# Interface substitutions in an antibody Fv against a Sphingomonas PqqD family protein

## The starting interface

The starting design is an antibody Fv that lies across the strands and adjoining loops of its target, a PqqD family protein from Sphingomonas. All structures here are computational predictions, and each effect is calculated from the modelled interface rather than measured.

Target sequence: MSATYRRTAATMSTDVGDDVVALQADRGFAYGMEEVTATVWRLLEEPRGIDDLVARLTSEYEVDDAQCRAEVVALLEQMTSEGLVEEVR

Starting design: VH: EVQLVQSGAEVKKPGESLKISCKGSGYNFDDSFIGWVRQMPGKGLEWMGIILLIWDLARYSPSFQGQVTISADKSISTAYLQWSSLKASDTAMYYCARLNTDGSSGSAFLYWGQGTLVTVSS VL: QSVLTQPPSVSGAPGQRVTISCTGSSSNTLPGERRHWYQQLPGTAPKLLIYGNSERPSGVPDRFSGSKSGTSASLAITGLQSEDEADYYCQSKPLPKLIFVFGGGTKLTVL

The two are predicted to dock like this:
């Protein structure tokens, strides 16, 4: 089982067309999300594992599975460092 | 029809305060994102900051943090840009602009005010 | 901080094709950052010309087109007309923070 991720409680967001704007209330920063980042954010409305995220992204986009997985991992690491998402134990 | 109508040109002296306005109509102002853009004479466009009206929160470009205040009054659908103490270097055209939120690709400024020329000279 | 680099000027004869480049720094940008383009006619407010790399708002002629490859975007204008003489700005929203960056602008001269 791959690690499961969820949005942090301190983060709120709204759609701006196809994009997402998020506010991380603890740090007071706003974030703009586009393309794959916005899609991952929307999928994390419910907690999800990396395998599930990759499966959903590869079904939606014509993209190589291994490349998609590497990009999802990197994206989740960045979102975690900003306090937008967290790993569920 | 979506419109952004800005307040008129201003001629000021250094040290004076100023608050310019941007009134929106033809859309739900309370859910909108209104940015402010400076254009110094003969220069390009510079994003100054944005007010996220859904959260009543202003965010600023690092270059403008602490230099201006962005605010709004939802009861009259108006956003504001203000200075507590103007400098000659504040002489510029100031535009307000609304992010496109209408289901097409967002993060572009589709609607622009006509601009407010601010002249600061002794 | 992210920078969008545009040539300061380009020129072309009526009826010709010109392109304007907009190149981002890879050090502070994620892949897939979109480019938007604005036209500013003399003495007027900017007008959205292209959004989402290649989409045209209603009322923009199809002789204006946009494309993007990696960190570099391009605006193409075909069938160049004298009324196309203007300043052109690209714009992005660097990730992850919500900030907006304009390119330095390109003056298009129609010869």
């Amino acid at each position: 089982m791959s690690a499961t991720y969820r949005r942090t409680a301190a983060t709120m967001s709204t759609d701006v067309g196809d994009d997402v704007v998020a506010l991380q209330a603890d740090r007071g920063f706003a974030y703009g999300m586009e393309e794959v980042t916005a899609t991952v954010w929307r999928l994390l409305e419910e907690p999800r594992g990396i395998d599930d995220l990759v499966a959903r992204l590869t079904s939606e986009y014509e993209v190589d599975d291994a490349q998609c997985r590497a990009e999802v991992v990197a994206l989740l690491e960045q979102m975690t460092s900003e306090g937008l998402v967290e790993e569920v134990r | 029809e979506v419109q952004l109508v800005q307040s008129g040109a201003e001629v000021k002296k250094p040290g004076e305060s100023l608050k310019i306005s941007c009134k929106g109509s033809g859309y739900n102002f309370d859910d909108s994102f209104i940015g402010w853009v400076r254009q110094m004479p003969g220069k390009g466009l510079e994003w100054m900051g944005i007010i996220l009206l859904i959260w009543d929160l202003a965010r600023y470009s690092p270059s403008f943090q602490g230099q201006v205040t962005i605010s709004a009054d939802k009861s009259i659908s108006t956003a504001y840009l203000q200075w507590s103490s103007l400098k000659a270097s504040d002489t510029a055209m100031y535009y307000c602009a609304r992010l496109n939120t209408d289901g097409s690709s967002g993060s572009a400024f589709l609607y622009w005010g006509q601009g407010t020329l601010v002249t600061v000279s002794s | 901080q992210s920078v969008l680099t545009q040539p300061p000027s380009v020129s072309g004869a009526p009826g010709q094709r010109v392109t304007i480049s907009c190149t981002g720094s890879s050090s502070n940008t994620l892949p897939g950052e979109r480019r938007h383009w604005y036209q500013q006619l003399p003495g007027t407010a900017p007008k959205l010309l292209i959004y989402g790399n290649s989409e045209r708002p209603s009322g923009v002629p199809d002789r204006f087109s946009g494309s993007k490859s990696g960190t570099s975007a391009s605006l193409a204008i075909t069938g160049l007309q004298s009324e196309d003489e203007a300043d052109y700005y690209c714009q992005s929203k660097p990730l992850p923070k919500l900030i907006f960056v304009f390119g330095g602008g390109t003056k298009l001269t129609v010869l």

Numbering is sequential along each chain, not by an antibody scheme. Binder residues are marked HC (heavy chain) or LC (light chain), and unmarked residues belong to the target.

HC Trp55 covers the strand segments Met12 to Thr14 and Val21 to Leu23, flanked by HC Phe33 and HC Leu57. In CDR-L3, LC Pro96 and LC Leu98 pair their backbones with Gly32 and Ala30. Salt bridges surround this core, joining LC Arg34 to Asp19 and Glu35, LC Lys93 to Glu34, and LC Lys97 to Glu82. This design is the first reference, and a variant's substitutions are carried forward only if it outranks the current reference.

## The acidic loops and the Ala30 edge

The first variant carries HC p.Gly103Tyr, at a CDR-H3 glycine that only grazes Gly17 and Asp18. It ranks about level with the reference. The tyrosine is just as loosely engaged, suggesting that the ring finds nowhere to bury itself. The salt bridge from LC Lys93 to Glu34 disappears without evident cost.

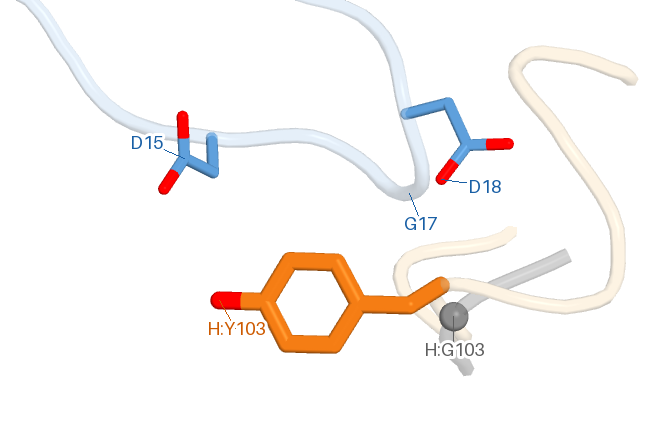
HC p.Gly103Tyr near Asp15, Gly17 and Asp18, with the old residue in gray, the new one in orange and target residues in blue. Throughout, dashed lines are the polar contacts of just the one model drawn; the text counts only contacts that most of the models share.

LC p.Leu98Val shortens a side chain that rests against Val21, Ala30 and Tyr31. This variant is predicted to bind worse. Valine keeps the backbone bond to Ala30 but no longer reaches Val21. Although LC Leu95 gains Met33, contacts with Leu23, Gly28 and Phe29 lapse elsewhere, so a short, branched residue probably seats this edge less well.

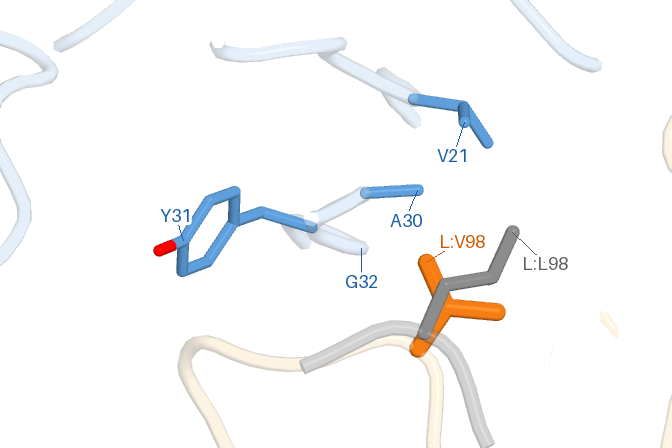
LC p.Leu98Val beside Val21, Ala30, Tyr31 and Gly32.

HC p.Gly103Leu is paired with LC p.Glu33Gly; the original glycine skims Gly17 and Asp18, and the glutamate skims Glu34. The ranking is essentially unchanged. Both replacements stay at the margin of the same residues, consistent with neither side chain contributing much.

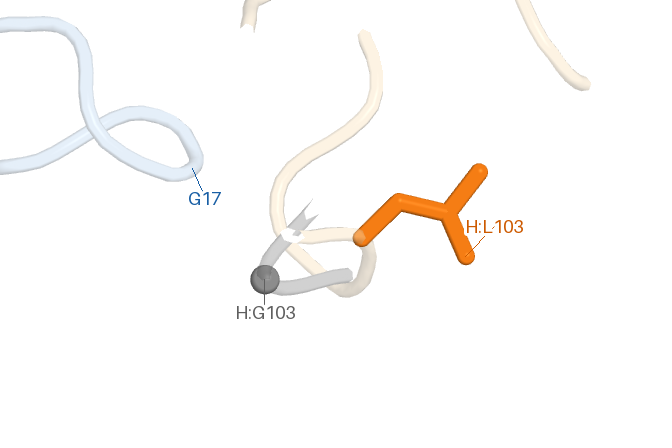
HC p.Gly103Leu next to Gly17.

The next variant combines HC p.Thr101Ser, at a threonine in faint contact with Val16 and Gly17, and LC p.Lys93Glu, at the lysine bridged to Glu34. It ranks lower. No reliable pose emerges, so new contacts cannot be assigned. Repulsion between the new carboxylate and the acidic loops is plausible, although the two substitutions are not tested separately.

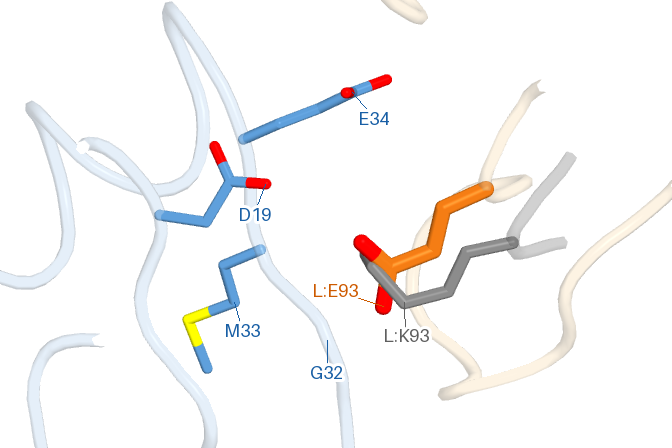
LC p.Lys93Glu with Asp19, Gly32, Met33 and Glu34.

LC p.Leu98Tyr puts an aromatic ring in place of the leucine lying on Val21, Ala30 and Tyr31. Predicted binding stays about the same. Tyrosine preserves those contacts and the backbone bond, and adds Gly32. Set beside valine, it suggests that sufficient reach matters here, while extra bulk brings no net benefit.

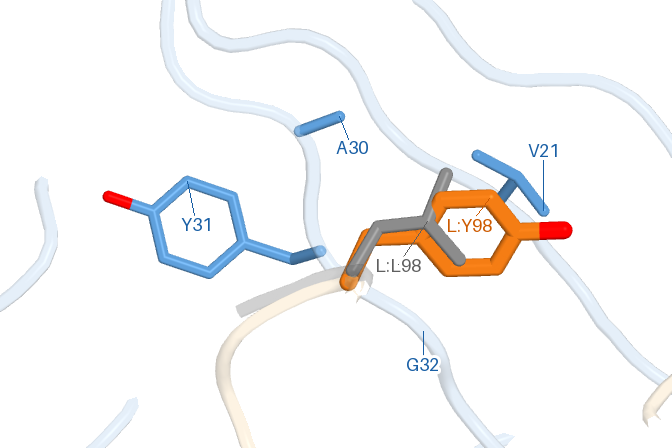
LC p.Leu98Tyr against Val21, Ala30, Tyr31 and Gly32.

## The helical face and neighbouring contacts

HC p.Leu57Ser replaces a leucine that contacts Leu23, while LC p.Pro31Leu replaces a CDR-L1 proline with no consistent partner. Together they rank higher and become the reference. HC Ser57 largely releases Leu23, and LC Leu31 meets Leu75 on a target helix. New hydrophobic contact or a loop freed from proline's constraint could contribute, but neither substitution can be credited alone.

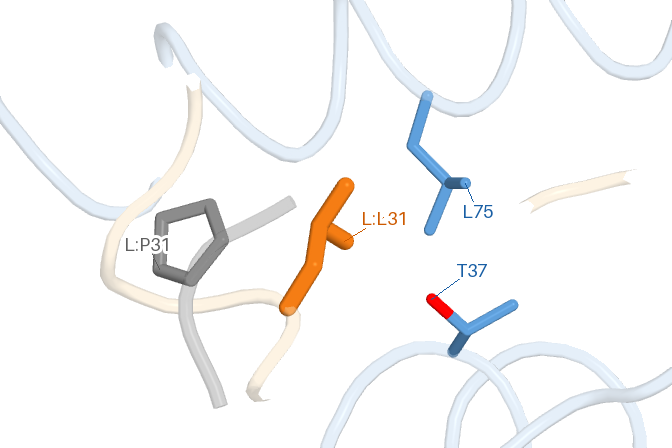
LC p.Pro31Leu near Thr37 and Leu75, with the old binder superimposed on the new pose.

LC p.Leu31Tyr then exchanges the leucine that has just met Leu75. The variant ranks much like the reference, which keeps leucine. Tyrosine gives up Leu75 and only brushes Glu35, Val36 and Glu71, so the Leu75 contact alone is unlikely to explain the preceding gain.

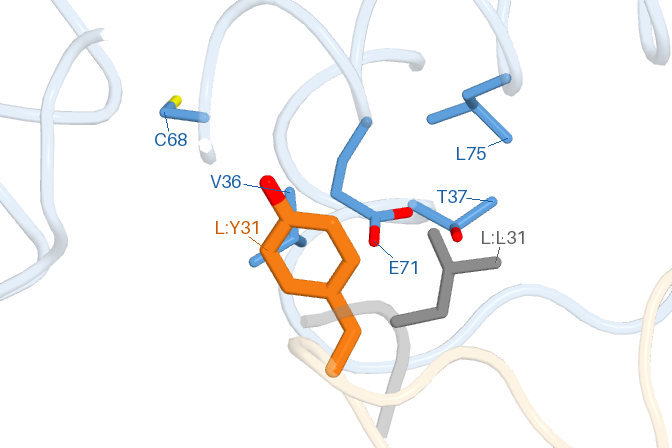
LC p.Leu31Tyr among Val36, Thr37, Cys68, Glu71 and Leu75.

In CDR-L3, LC p.Lys97Met accompanies LC p.Leu98Trp. The lysine lies along Phe29 and Tyr31 and pairs with Glu82, and the leucine contacts Val21, Ala30 and Tyr31. The combination is predicted to bind worse. Tryptophan makes the same contacts as the tolerated tyrosine, whereas methionine loses the salt bridge and nearly all packing, and LC Pro96 leaves Tyr31. Loss of the lysine is the likelier cause, though crowding by tryptophan is not excluded.

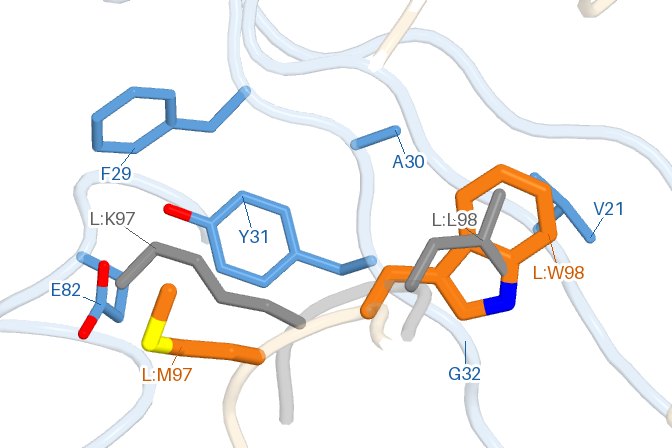
LC p.Lys97Met and LC p.Leu98Trp with Val21, Phe29, Ala30, Tyr31 and Glu82.

LC p.Leu30Phe enlarges a leucine that now sits against Val63, Gln67, Cys68 and Glu71. Its rank hardly moves. Phenylalanine trades Gln67 for Val36 and keeps the backbone hydrogen bond to Glu71, so this patch appears to accept either hydrophobic shape.

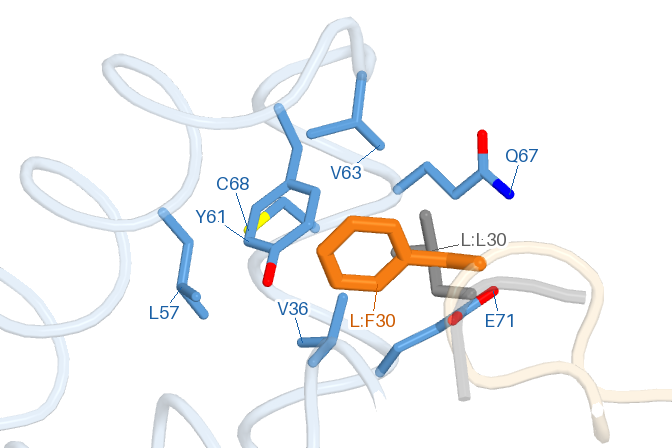
LC p.Leu30Phe facing Val36, Val63, Gln67, Cys68 and Glu71.

HC p.Ile54Val trims a residue at the fringe of Thr14, and LC p.Arg34Tyr replaces an arginine that contacts Glu34 and forms a salt bridge with Glu35. Predicted binding is comparable to the reference. The valine has no steady partner. Tyrosine retains the packing and the backbone bond to Glu34, and both it and the HC Gly106 backbone hydrogen-bond to Asp18, perhaps offsetting the lost charge pair.

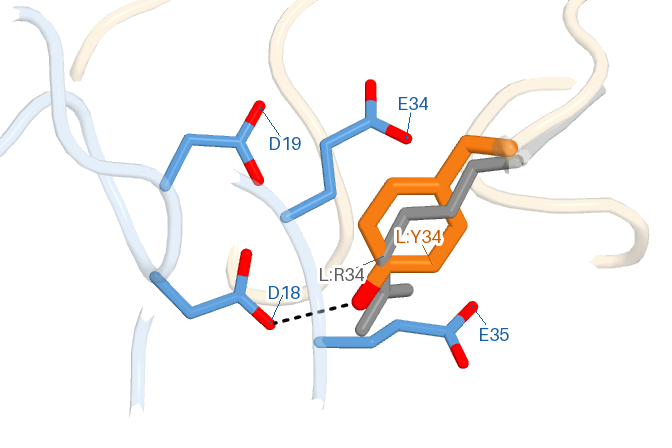
LC p.Arg34Tyr beside Asp18, Asp19, Glu34 and Glu35.

## CDR-L3 and the surface around Met33

LC p.Leu95Pro alters a residue in light contact with Gly32, Met33, Glu34 and Thr37. This variant ranks better and becomes the reference. Proline makes no persistent target contact, so contacts do not explain the gain; a more constrained loop is one possibility.

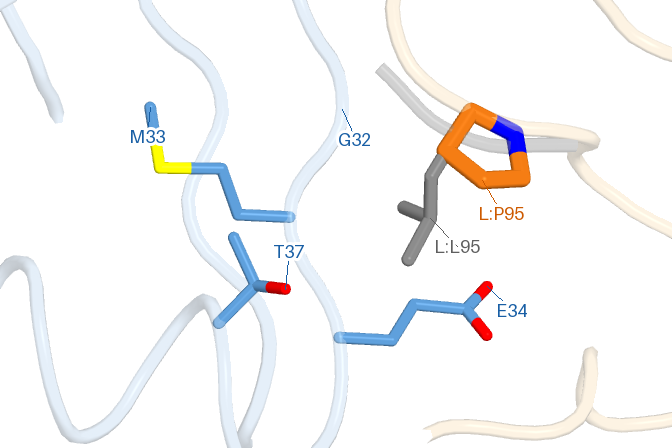
LC p.Leu95Pro near Gly32, Met33, Glu34 and Thr37.

LC p.Lys93Tyr and LC p.Lys97Tyr replace two lysines, the first now paired with Asp19 and Glu34, the second with Glu82. The result ranks lower. LC Tyr93 hydrogen-bonds to Asp19 and LC Tyr97 to Glu82, and both rings pack against the target. Neutral hydrogen bonds seem a poor exchange for positive charge here, though the share of each position is unknown.

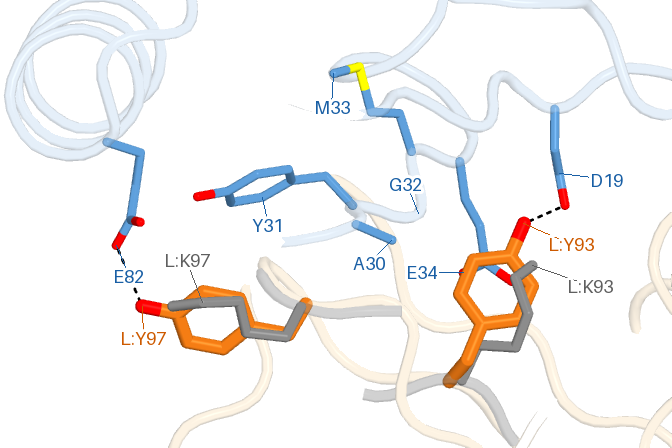
LC p.Lys93Tyr and LC p.Lys97Tyr with Asp19, Tyr31, Gly32, Glu34 and Glu82.

LC p.Pro96Leu changes a proline whose only steady interaction in the reference is its backbone bond to Gly32. The variant is predicted to bind better, and leucine is carried forward. The bond survives, while the side chain reaches Met33, Gln78, Met79 and Leu84. Filling this largely hydrophobic pocket between strand and helix probably accounts for the gain, alongside new packing by HC Arg59 on Gly28 and Phe29.

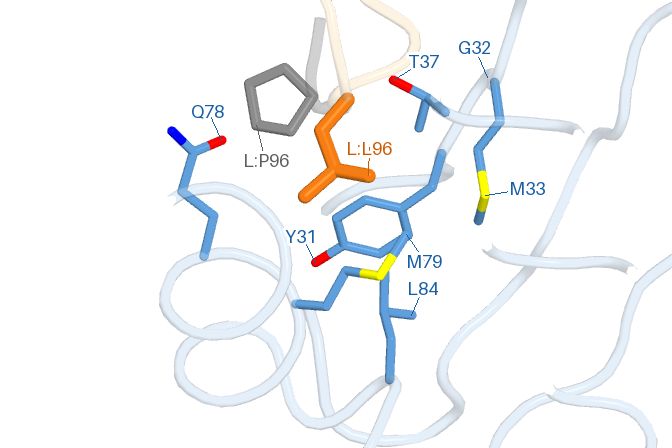
LC p.Pro96Leu among Gly32, Met33, Gln78, Met79 and Leu84.

## The Val21 patch and CDR-H3

HC p.Phe33Leu reduces the side chain covering Val16 and Val21, while LC p.Pro95Leu restores leucine where proline now grazes Gly32, Met33 and Thr37. The pair ranks higher and forms the new reference. HC Leu33 holds both valines, HC Leu52 gains Val21, and the backbones of HC Thr101 and HC Gly103 bond to Asp18. LC Leu95 remains peripheral. The smaller HC residue may let neighbouring loops settle closer, but it is not tested alone, and the preference at LC position 95 may have shifted beside LC Leu96.

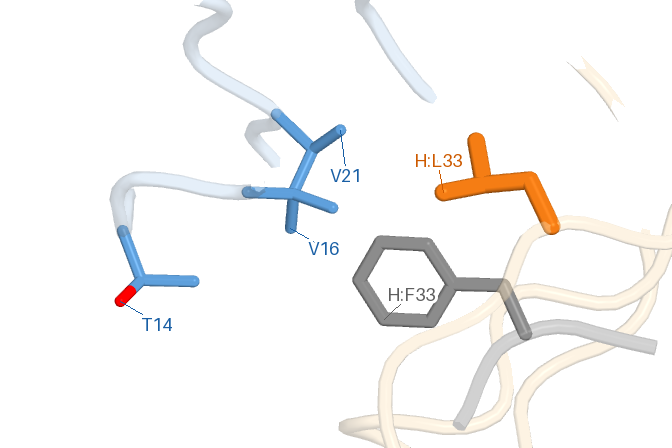
HC p.Phe33Leu over Thr14, Val16 and Val21.

HC p.Ser104Gly removes a small side chain that leans on Glu35. There is no appreciable change in rank. Glycine sits loosely by Asp18, Asp19, Glu34 and Glu35, and HC Asp102 approaches the like-charged Asp18. The serine contact appears dispensable.

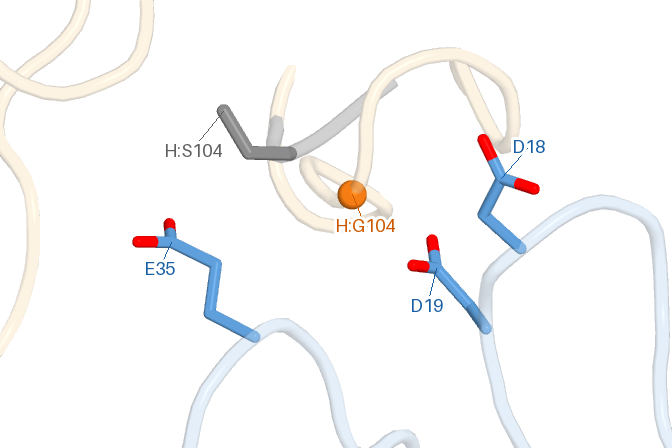
HC p.Ser104Gly near Asp18, Asp19 and Glu35.

HC p.Leu52Phe introduces a ring where leucine contacts Val21 and Ala30. It ranks worse than the reference. Phenylalanine adds Leu23, but HC Leu33 loses Val21, and the CDR-H3 backbone bonds to Asp18 give way to a bond with Gly17. The added bulk seems to displace neighbours from more useful positions.

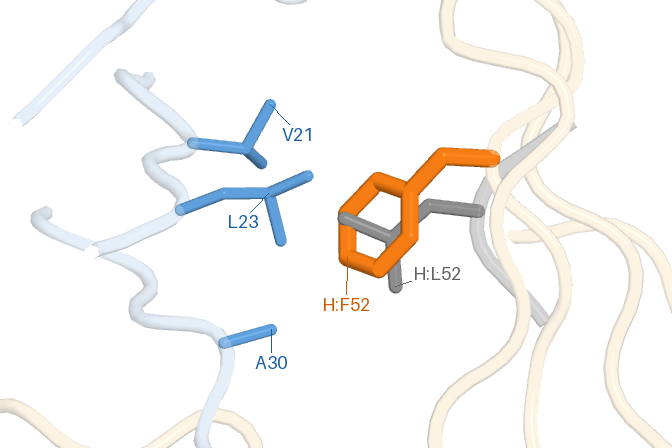
HC p.Leu52Phe beside Val21, Leu23 and Ala30.

## Hydrophobic sites along the helices

LC p.Leu96Phe enlarges the leucine lodged among Met33, Leu75, Gln78, Met79 and Leu84. This variant is predicted to bind far worse. The ring keeps the Gly32 backbone pairing intact and adds Tyr31, Thr37 and Glu82, but loses Met33, while HC Leu33 leaves Val16. Contacts alone do not account for so large a drop; the ring may be too broad and rigid to enter without strain.

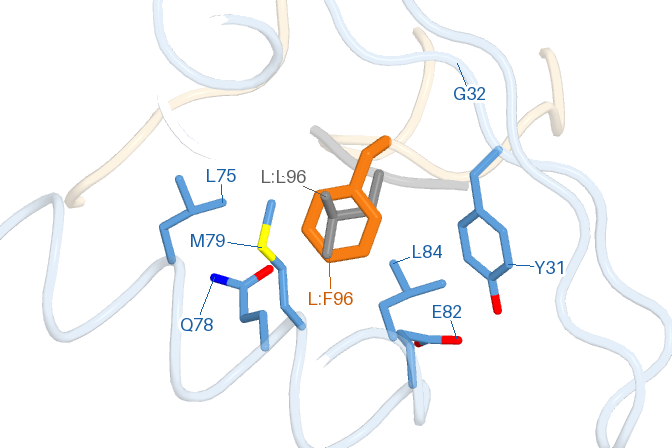
LC p.Leu96Phe with Tyr31, Leu75, Gln78, Met79, Glu82 and Leu84.

HC p.Leu52Val shortens the leucine on Val21 and Ala30, and LC p.Leu30Phe enlarges the one on Val36, Val63 and Cys68. The variant ranks on a par with the reference. Valine scarcely reaches Ala30, and nearby HC contacts with Thr14, Val16 and Gly28 lapse, while phenylalanine extends to the target's Leu57 and Tyr61. Gains and losses may cancel, or both effects may be small, as the earlier neutral result for LC p.Leu30Phe suggests.

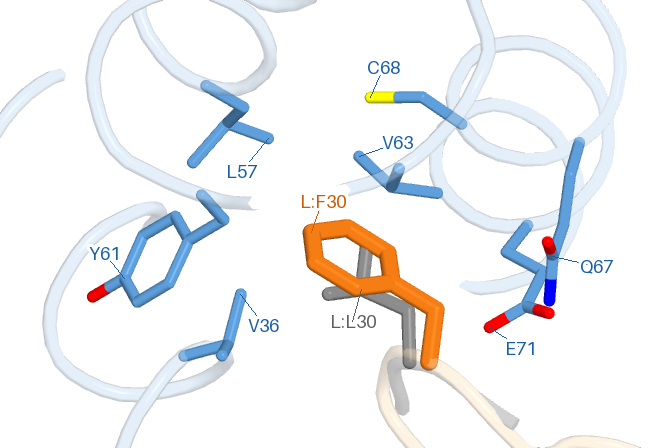
LC p.Leu30Phe against the target's Val36, Leu57, Tyr61, Val63 and Cys68.

## The assembled interface

The best design is the reference established by HC p.Phe33Leu with LC p.Pro95Leu. It ranks far higher than the start, and its interface is predicted with confidence. Its net substitutions are HC p.Phe33Leu, HC p.Leu57Ser, LC p.Pro31Leu and LC p.Pro96Leu, since LC position 95 has returned to leucine.

Final design: VH: EVQLVQSGAEVKKPGESLKISCKGSGYNFDDSLIGWVRQMPGKGLEWMGIILLIWDSARYSPSFQGQVTISADKSISTAYLQWSSLKASDTAMYYCARLNTDGSSGSAFLYWGQGTLVTVSS VL: QSVLTQPPSVSGAPGQRVTISCTGSSSNTLLGERRHWYQQLPGTAPKLLIYGNSERPSGVPDRFSGSKSGTSASLAITGLQSEDEADYYCQSKPLLKLIFVFGGGTKLTVL

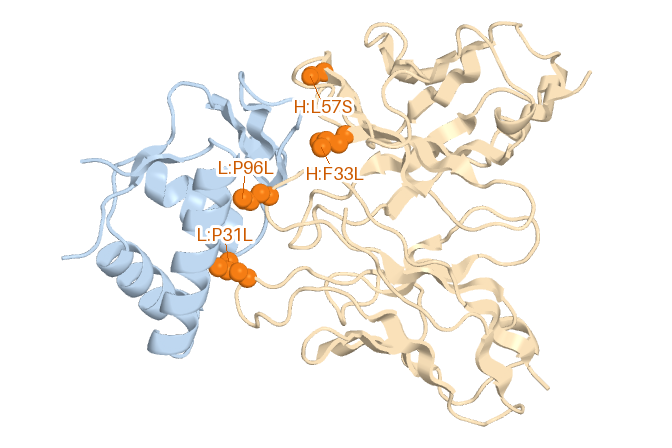
The final complex, with the target in pale blue, the binder in pale orange and side chains that differ from the start as orange spheres.

The predictions favor a binder that pairs its CDR-L3 backbone with Ala30 and Gly32 and surrounds that pairing with well-sized hydrophobic side chains. Leucine is preferred at LC position 96, in the pocket lined by Met33, Met79 and Leu84, and LC position 98 accepts leucine or tyrosine. Leucines at HC positions 33 and 52 suit the Val21 patch, beside HC Trp55, which spans the strands but is never varied. On the helical face, CDR-L1 offers backbone bonds to Glu71, with leucine or phenylalanine at LC position 30 and leucine or tyrosine at LC position 31.

At the acidic rim, the predictions favor keeping LC Lys93 and LC Lys97, although the evidence comes from paired substitutions. CDR-H3 engages Asp18 and Glu34 largely through its backbone, and the side-chain changes tried at HC positions 103 and 104 make little difference. The changes to avoid are neutralizing or reversing those lysines, shortening LC position 98 to valine, and placing phenylalanine at HC position 52 or, above all, at LC position 96.